# Designing an antibody against a DUF4286 protein

A phenylalanine on a β-strand marks this site on a DUF4286 family protein from Sphingobacterium. Around it lie other hydrophobic strand residues and loops bearing glutamates. The binder is an antibody Fv. All structures here are modeled, so read every effect on binding as a prediction rather than a measurement.

Target sequence: MFLYNVSIIMEDTAHDSLLSWIKGHIQRHEAHDIKLLKMLDTPHEGQTYCLQVLVSNQDEIVKFQQEVLQEIQTLLGAEYAEKAFIFDSTMQYIDQV

Starting antibody: VH: QVQLVQSGAEVKKPGSSVKVSCKASGGTISNDPVSWVRQAPGQGLEWMGWIIPIYGTSNYAQKFQGRVIITADESSNTAYMELNSLKSEDTAVYYCAKGEPTDSGGFIPEFNELLEIWGQGTMVTVSS VL: DIVLTQTPLSLPVSLGDQASISCRSSQSEVGSNGDSRFHWYLQKPGQSPKLLIYKASNRASGVPDRFSGSGSGTDFTLKISRVEAEDLGVYFCSQRRGFFFFTFGAGTKLELK

Backbone model:
Amino acid sequence: MFLYNVSIIMEDTAHDSLLSWIKGHIQRHEAHDIKLLKMLDTPHEGQTYCLQVLVSNQDEIVKFQQEVLQEIQTLLGAEYAEKAFIFDSTMQYIDQV
Amino acid sequence: QVQLVQSGAEVKKPGSSVKVSCKASGGTISNDPVSWVRQAPGQGLEWMGWIIPIYGTSNYAQKFQGRVIITADESSNTAYMELNSLKSEDTAVYYCAKGEPTDSGGFIPEFNELLEIWGQGTMVTVSS
Amino acid sequence: DIVLTQTPLSLPVSLGDQASISCRSSQSEVGSNGDSRFHWYLQKPGQSPKLLIYKASNRASGVPDRFSGSGSGTDFTLKISRVEAEDLGVYFCSQRRGFFFFTFGAGTKLELK
């Protein structure tokens, strides 16, 4: 089982409009069970939010990227150029001992 | 130590395109920004954009938006800068540059944004 | 947009002189951890630029202690206590403009009288 994380770093001037859009976007994709988190301590200026999903394999990550992430990337390039960026990471759950 | 080696000088006609390569050795380019900076003859430094290869995330200075494409190929450890619709004003030395590698990872990457390591430069001449 | 204004654009000196180069930013920018995003580069003739001072006042590796950086907010200064022949070239200030963007000053040419 994997945790797929997408960090969205936004300049303060973009914060309210972009966060509002992201919340609506999550609601439109409720089948993905997306968790929205705010990072409390960041090494970067601006504010960072994370979209997180639990997935079973790489194919589910690709599906999330195509169905959810690509529209975010399109929005950032069209309306938030220079003001917001995304970075992703994938983590694997390790069996507990 | 990371070293950056760029492709050779090019002579181009106005309206054409150029693609400059920047190959790293002694370390990976994947985890930290690779920036492109140009310098017209007798002029100052002009930052063009960056890419972070592992994320495929790139960003461009507004002056070059729509004309520049910065890409990377992690398997060859090489970054690329392509500049389209060349004009005589684009005659310059083009540099790639990056910071020393970092070990940081996790949910919030800490990037080394300093330009500590520079390629040797690639002269691009745009003339009729 | 952030504009970096360097003064002077040309600084003729004799070897052994003190030298002072100023850079003024149109906007103050401090990182989220309080660090300055302000740096100095030296480009010697025929060479690529080289990092000299980072975060306003820290000397890069191998940089002699005759180089010092200072300043905060919008006003930054690079000083050379005793100019040597190897110090000749063009000095650029730089500052991060927003997230991961860089702006350079026009440069100050340090040259012999």
């Amino acid at each position: 089982m994997f945790l797929y994380n997408v960090s969205i770093i936004m300049e303060d001037t973009a914060h309210d409009s972009l966060l509002s859009w992201i919340k609506g976007h999550i609601q439109r994709h409720e089948a993905h069970d997306i968790k929205l988190l705010k990072m409390l301590d960041t090494p970067h200026e601006g504010q960072t939010y994370c979209l997180q999903v639990l997935v079973s394999n790489q194919d589910e990550i690709v599906k999330f990227q195509q169905e959810v992430l690509q529209e975010i990337q399109t929005l950032l390039g069209a309306e938030y150029a220079e003001k917001a960026f995304i970075f992703d990471s994938t983590m694997q759950y390790i069996d507990q001992v | 130590q990371v070293q950056l080696v760029q492709s050779g000088a090019e002579v181009k006609k106005p309206g054409s395109s150029v693609k400059v390569s920047c190959k790293a050795s002694g370390g990976t380019i994947s985890n930290d920004p690779v920036s492109w900076v140009r310098q017209a003859p007798g002029q100052g430094l002009e930052w063009m954009g960056w890419i972070i290869p592992i994320y495929g995330t790139s960003n461009y200075a507004q002056k070059f938006q729509g004309r520049v494409i910065i890409t990377a190929d992690e398997s060859s450890n090489t970054a690329y800068m392509e500049l389209n619709s060349l004009k005589s004003e684009d005659t310059a030395v083009y540099y790639c540059a990056k910071g020393e590698p970092t070990d940081s990872g996790g949910f919030i990457p800490e990037f080394n944004e300093l330009l500590e390591i520079w390629g040797q430069g690639t002269m691009v001449t745009v003339s009729s | 947009d952030i504009v970096l204004t360097q003064t002077p654009l040309s600084l003729p000196v004799s070897l052994g002189d003190q030298a002072s180069i100023s850079c003024r930013s149109s906007q103050s920018e401090v990182g989220s951890n309080g660090d300055s995003r302000f740096h100095w580069y030296l480009q010697k003739p025929g060479q690529s630029p080289k990092l000299l001072i980072y975060k306003a006042s820290n000397r890069a590796s191998g940089v002699p202690d005759r180089f010092s950086g200072s300043g905060s907010g919008t006003d930054f200064t690079l000083k050379i206590s005793r100019v040597e022949a190897e110090d000749l070239g063009v000095y650029f200030c730089s500052q991060r403009r927003g997230f991961f963007f860089f702006t350079f000053g026009a440069g100050t040419k340090l040259e012999l009288k």

Numbering runs sequentially along each chain. Antibody residues are marked heavy or light, and all others belong to the target.

At the start, heavy Trp50 and light Phe99 rest against the target's Phe85. CDR-H3 covers the loop around Pro43, while light Arg96 and light Arg97 form salt bridges with Glu45 and Glu82. Each round changes the parent sequence, meaning the best design so far.

Round 1. Heavy Thr57Ile/Phe111Trp with light Arg37Val/Arg96Tyr is a poorer predicted binder. Isoleucine lacks the hydroxyl that lets heavy Thr57 hydrogen-bond to the Ile86 backbone, and tyrosine cannot keep light Arg96's salt bridge to Glu45. Either may matter, but the variant has no reliable pose to inspect.

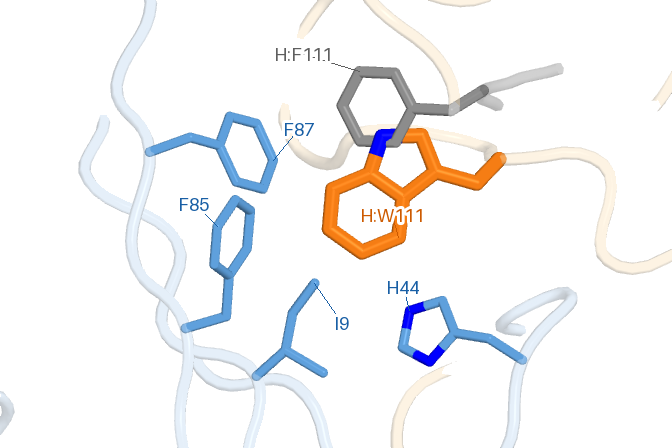
Heavy Phe111Trp, old side chain gray and new orange, with target Ile9, His44, Phe85 and Phe87 in blue. Dashes in these pictures mark polar contacts in a single prediction; the text goes by what most predictions agree on, which may be fewer bonds.

Round 2. Heavy Tyr55Phe with light Phe102Tyr is predicted to be helpful, and both swaps enter the parent sequence. Heavy Phe55 still lies against Phe87, perhaps suiting that nonpolar neighbor better without a hydroxyl. Light 102 makes no lasting contact in either form, and elsewhere heavy Phe111 gains contact with Ile9.

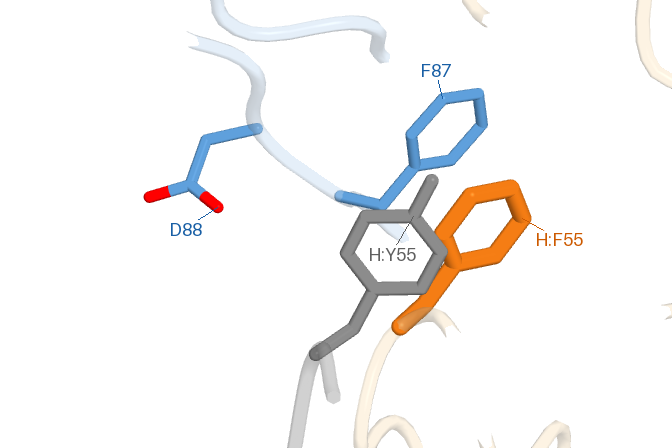
Heavy Tyr55Phe beside target Phe87 and Asp88.

Round 3. Heavy Ile108Thr with light Phe100Leu/Phe101Gly is a much poorer predicted binder. The original side chains meet Pro43, Phe85 and Glu82, respectively. All three become smaller, so lost packing is a plausible cause, though the new complex cannot be placed with confidence.

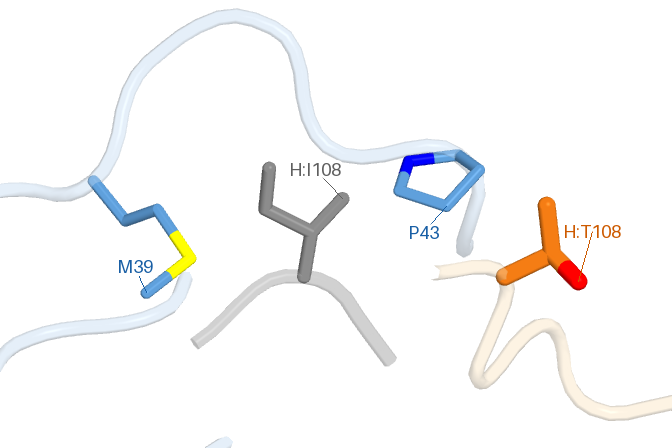
Heavy Ile108Thr overlaid on the parent's pose, near target Met39 and Pro43.

Round 4. Pairing heavy Phe55Tyr with light Phe101Asp is predicted to be very harmful, and no dependable pose emerges. The heavy swap restores the starting tyrosine beside Phe87. The light swap replaces a ring lying against Glu82 with a negative charge, which may repel that glutamate.

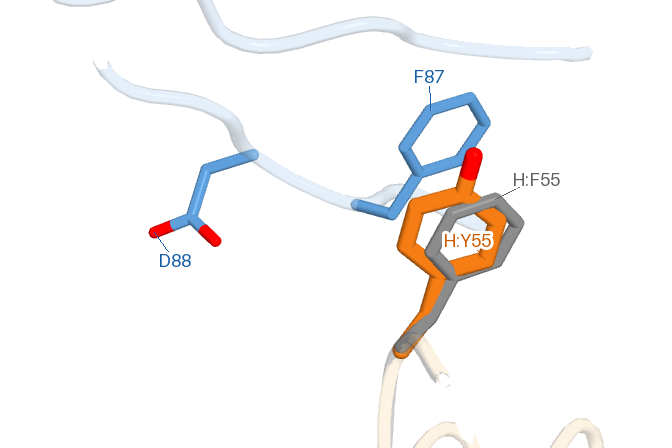
Heavy Phe55Tyr overlaid on the parent's pose, near target Phe87 and Asp88.

Round 5. Heavy Thr57Val/Ile108Met/Glu110Ala is a much better predicted binder and becomes the parent sequence. Where heavy Ile108 met only Pro43, the longer, flexible methionine reaches Ile9, Met39, His44 and Phe87. Heavy Val57 stays against Phe85 but gives up the hydrogen bond to Ile86. Heavy Ala110 keeps Pro43 while shedding a negative charge, which may suit this acidic site. The three swaps share the credit.

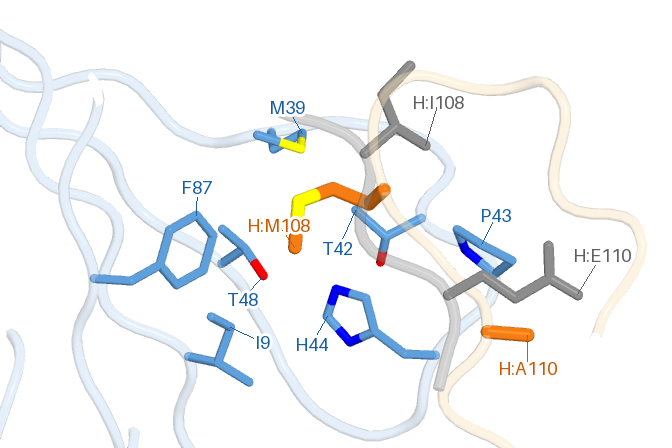
Heavy Ile108Met/Glu110Ala among target Ile9, Met39, Pro43, His44 and Phe87.

Round 6. Heavy Asp103Glu/Gly105Lys/Phe107Gly with light Asn58Asp is a better predicted binder, and all four swaps carry forward. Heavy Lys105 now leans on Pro43, while heavy Gly107 only grazes Met39, where the ring used to rest. Heavy Met108 adds Thr42, suggesting a closer fit between the loops. Neither heavy 103 nor light 58 steadily touches the target, before or after.

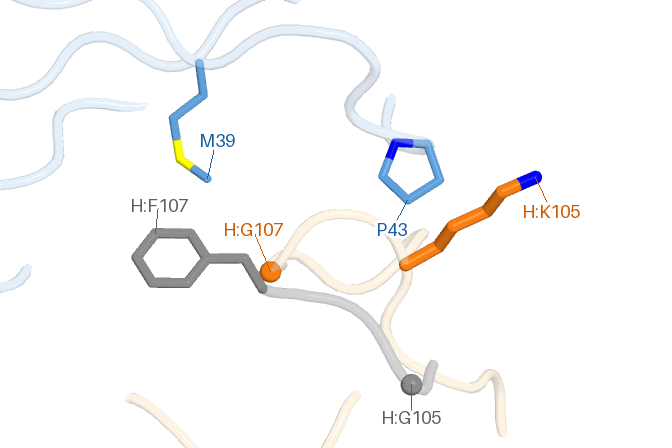
Heavy Gly105Lys/Phe107Gly beside target Met39 and Pro43.

Round 7. Combining heavy Pro109Lys/Phe111Trp with light Arg37Ile/Gly98Thr is predicted to be very harmful. In the parent sequence, light Arg37 now forms salt bridges with Glu11 and Glu45, which isoleucine cannot do. Tryptophan may also crowd heavy Phe111's place against His44 and Phe85. The other two positions had only glancing contacts, and the new pose is too uncertain to settle the cause.

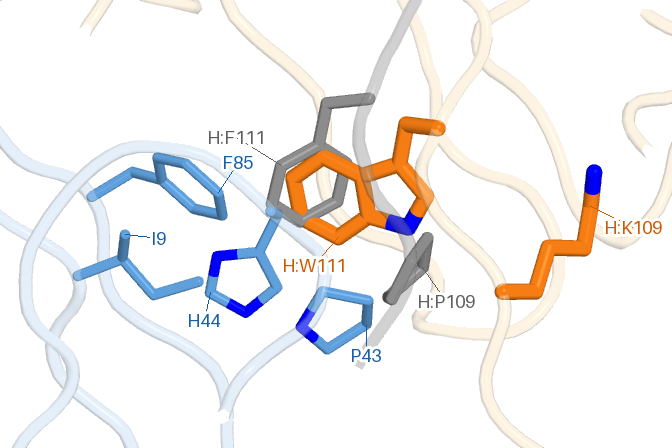
Heavy Pro109Lys/Phe111Trp with target Ile9, Pro43, His44 and Phe85.

Round 8. Light Arg37His/Arg96Asn gives a much poorer predicted binder. Light His37 hydrogen-bonds to Glu45 and light Asn96 loses contact, so both arginines' salt bridges are gone. The antibody shifts, finding new hydrogen bonds to Glu45 and Glu82 but losing contacts with Thr42, Pro43 and Phe85. Neutral polar groups seem a poor substitute for positive charge here.

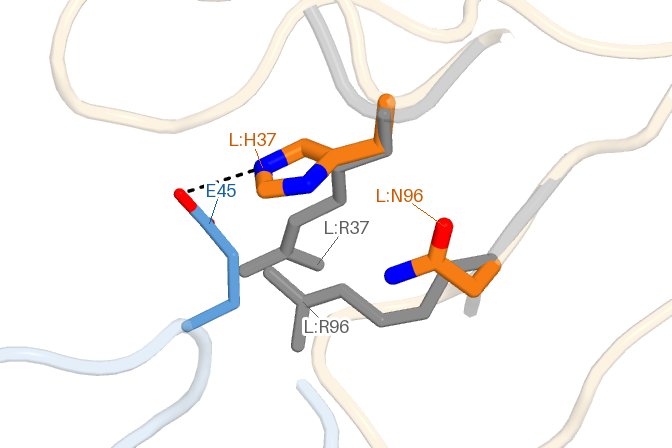
Light Arg37His/Arg96Asn at target Glu45, with the parent overlaid on the new pose.

Round 9. Heavy Phe55Met with light Arg97Asn is predicted to be harmful. Heavy Met55 still touches Phe87 and light Asn97 still touches Glu82, but an aromatic pairing and a salt bridge disappear, and either could explain the drop. Heavy Met108 also slips off Thr42.

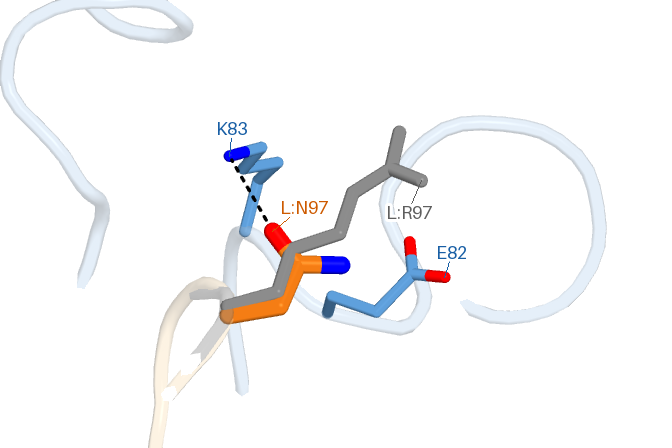
Light Arg97Asn beside target Glu82 and Lys83.

Round 10. With heavy Val57Met and light Phe101Lys, the antibody is a much poorer predicted binder and lacks a trustworthy pose. Methionine may be too long for the valine's place against Phe85. Lysine might seem a good match for Glu82, but it removes a ring that covers both Ala81 and Glu82, where shape may count for more than charge.

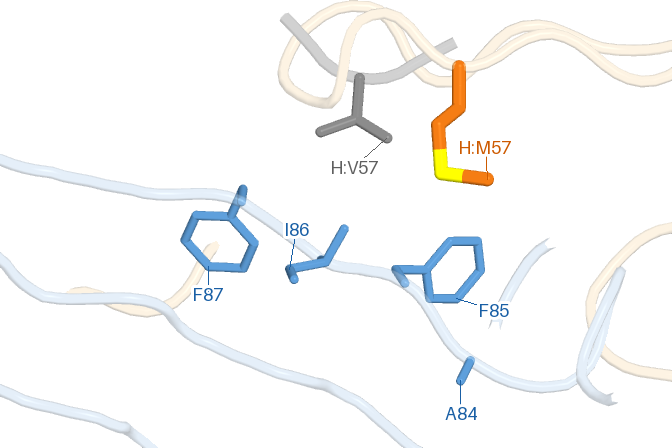
Heavy Val57Met along target Ala84, Phe85, Ile86 and Phe87.

Round 11. Heavy Phe55Tyr/Met108Phe is predicted to be very harmful. Heavy Tyr55 keeps its contact with Phe87, but heavy Phe108 meets only Pro43, abandoning Ile9, Met39, Thr42, His44 and Phe87. A rigid ring probably cannot follow methionine's path between loop and strands, although the restored hydroxyl may contribute too.

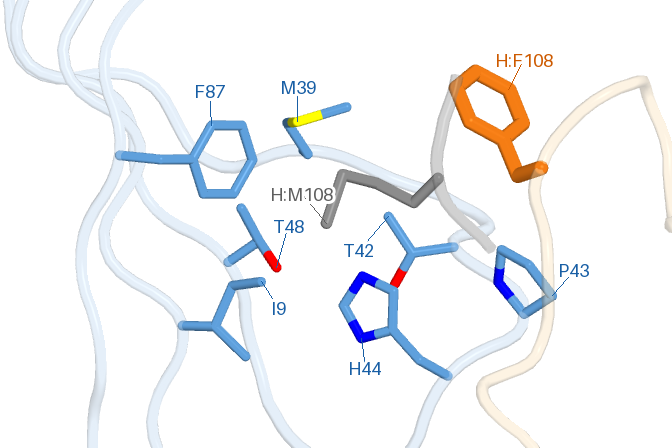
Heavy Met108Phe among target Ile9, Met39, Thr42, Pro43, His44 and Phe87.

Round 12. Heavy Trp50Tyr with light Arg37Tyr/Arg97Asn/Phe99Asn is a much poorer predicted binder, with no convincing pose. The swaps shrink a ring beside Phe85 and remove charged partners of Glu11, Glu45 and Glu82. They also put a small polar group where light Phe99 nestles among Ile9, Met10, Glu11, Lys83, Ala84 and Phe85. No single loss can be blamed.

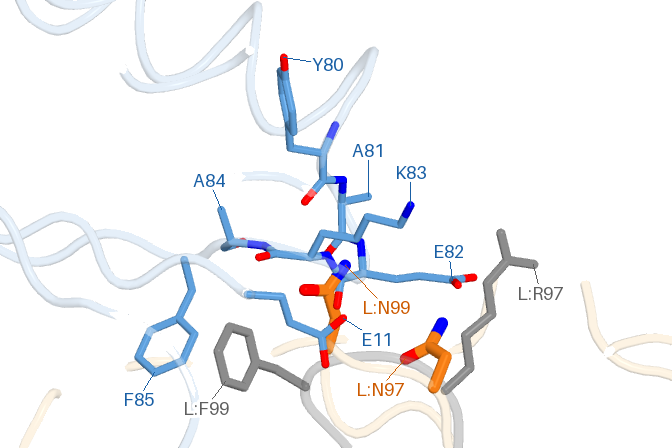
Light Arg97Asn/Phe99Asn overlaid on the parent's pose, near target Glu11, Glu82 and Phe85.

Round 13. Heavy Asn59Val with light Gly98Ala is predicted to be very harmful. Heavy 59 loses a faint contact with Ala81, and the new methyl at light 98 presses on Glu11. Next door, light Phe99 loses its backbone hydrogen bond with Glu82, so glycine may be what lets this loop sit properly. Heavy Met108 also trades Thr42 for Pro43.

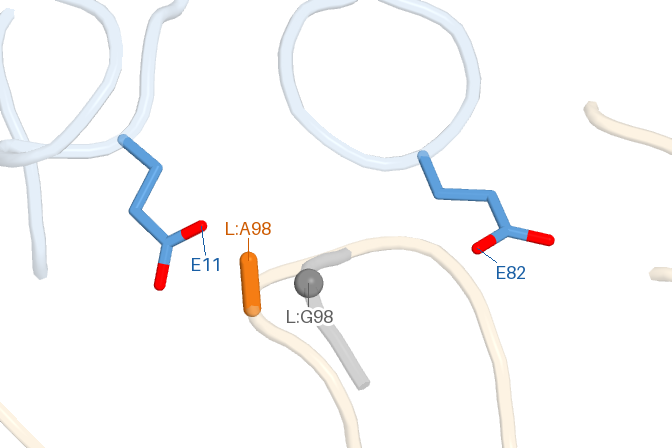
Light Gly98Ala beside target Glu11 and Glu82.

Round 14. Heavy Gly107Thr/Pro109Ser with light Arg37Thr/Phe99Tyr makes a much poorer predicted binder. Light Tyr99 keeps the ring's contacts and adds hydrogen bonds to the Met10 and Glu45 backbones. However, light 37 loses its salt bridges. The two swapped heavy positions hardly engage the target, but between them heavy Met108 leaves Ile9 and Met39 for Pro43. The added bonds apparently do not make up for these losses.

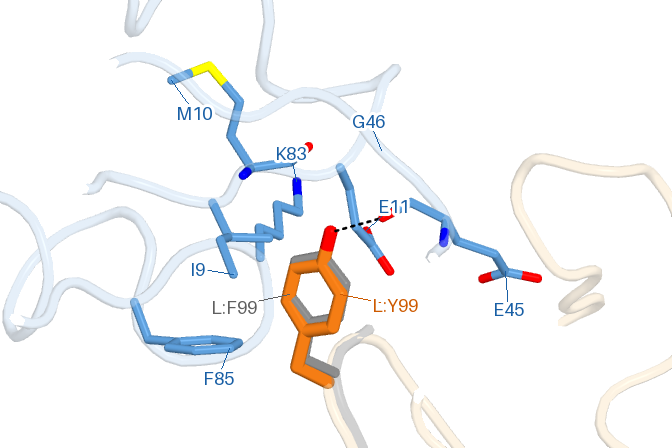
Light Phe99Tyr among target Ile9, Met10, Glu11, Glu45 and Phe85.

Round 15. Heavy Phe111Val with light Phe99Met is predicted to be very harmful. Heavy Val111 retains His44 but no longer reaches Phe85, light Met99 lets go of Ala84, and heavy Met108 loses Ile9 and Thr42. The backbone bond to Glu82 survives, which points toward looser hydrophobic packing as the problem.

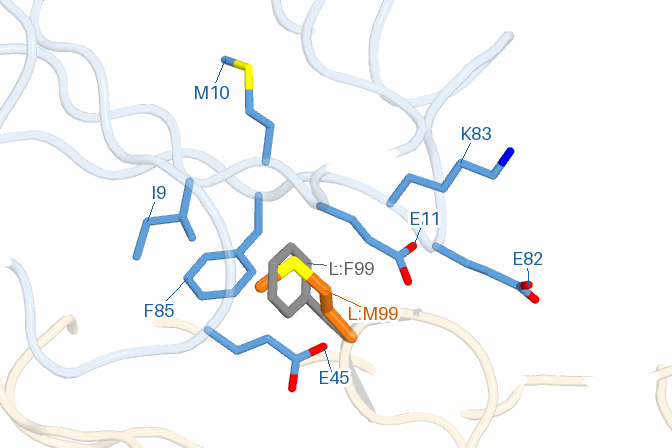
Light Phe99Met among target Ile9, Met10, Glu82, Lys83 and Phe85.

Round 16. Heavy Trp50Phe with light Ser32Gly/Phe99Leu is a poorer predicted binder. Heavy Phe50 falls short of Phe85, light Gly32 loses the serine's hydrogen bond to Asp12, and light Leu99 drops Met10 while keeping the backbone bond to Glu82. Heavy Phe111 gains Ile9 and heavy Met108 loses Thr42. Overall, the smaller side chains seem to cover the site less fully.

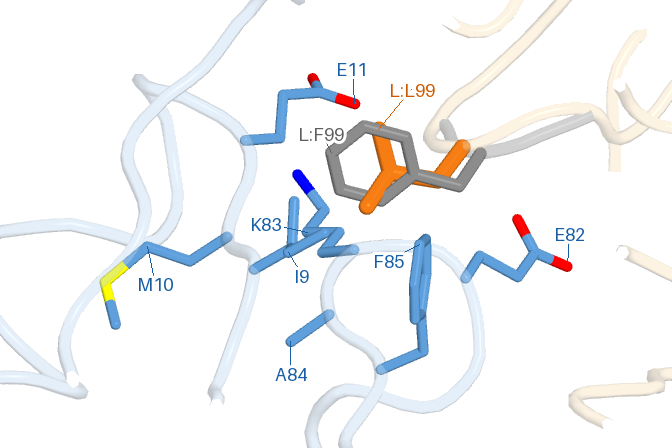
Light Phe99Leu among target Ile9, Met10, Glu82, Ala84 and Phe85.

The best design is the parent sequence from round 6, a much better predicted binder than the start, with a confidently modeled interface. It carries heavy Tyr55Phe/Thr57Val/Asp103Glu/Gly105Lys/Phe107Gly/Ile108Met/Glu110Ala and light Asn58Asp/Phe102Tyr.

Final antibody: VH: QVQLVQSGAEVKKPGSSVKVSCKASGGTISNDPVSWVRQAPGQGLEWMGWIIPIFGVSNYAQKFQGRVIITADESSNTAYMELNSLKSEDTAVYYCAKGEPTESKGGMPAFNELLEIWGQGTMVTVSS VL: DIVLTQTPLSLPVSLGDQASISCRSSQSEVGSNGDSRFHWYLQKPGQSPKLLIYKASDRASGVPDRFSGSGSGTDFTLKISRVEAEDLGVYFCSQRRGFFFYTFGAGTKLELK

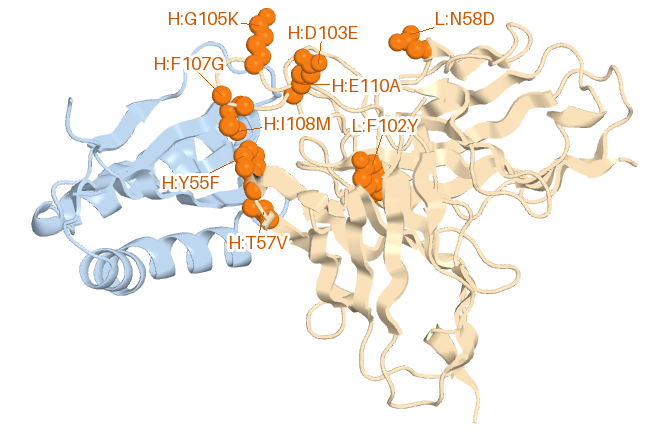
The final complex, target pale blue and antibody pale orange, with side chains changed from the start as orange spheres.

What does this target want? Since no swap is tested alone, the answer rests on patterns. The predictions favor hydrophobic cover for Phe85 and Phe87, supplied by aromatic rings at heavy 50, 55 and 111 and light 99, and by branched aliphatic side chains at heavy 52 and 57. They favor a flexible methionine at heavy 108 reaching toward Ile9 and Met39, with heavy Lys105 and heavy Ala110 against Pro43.

At the acidic edge, they favor arginines at light 37, 96 and 97 for Glu11, Glu45 and Glu82, and a serine at light 32 for Asp12. They also favor a ring at light 101 and a glycine at light 98, next to the backbone bond with Glu82. They argue against neutralizing those arginines, shrinking the rings around Phe85, placing either charge at light 101, or putting a rigid ring or small polar group at heavy 108.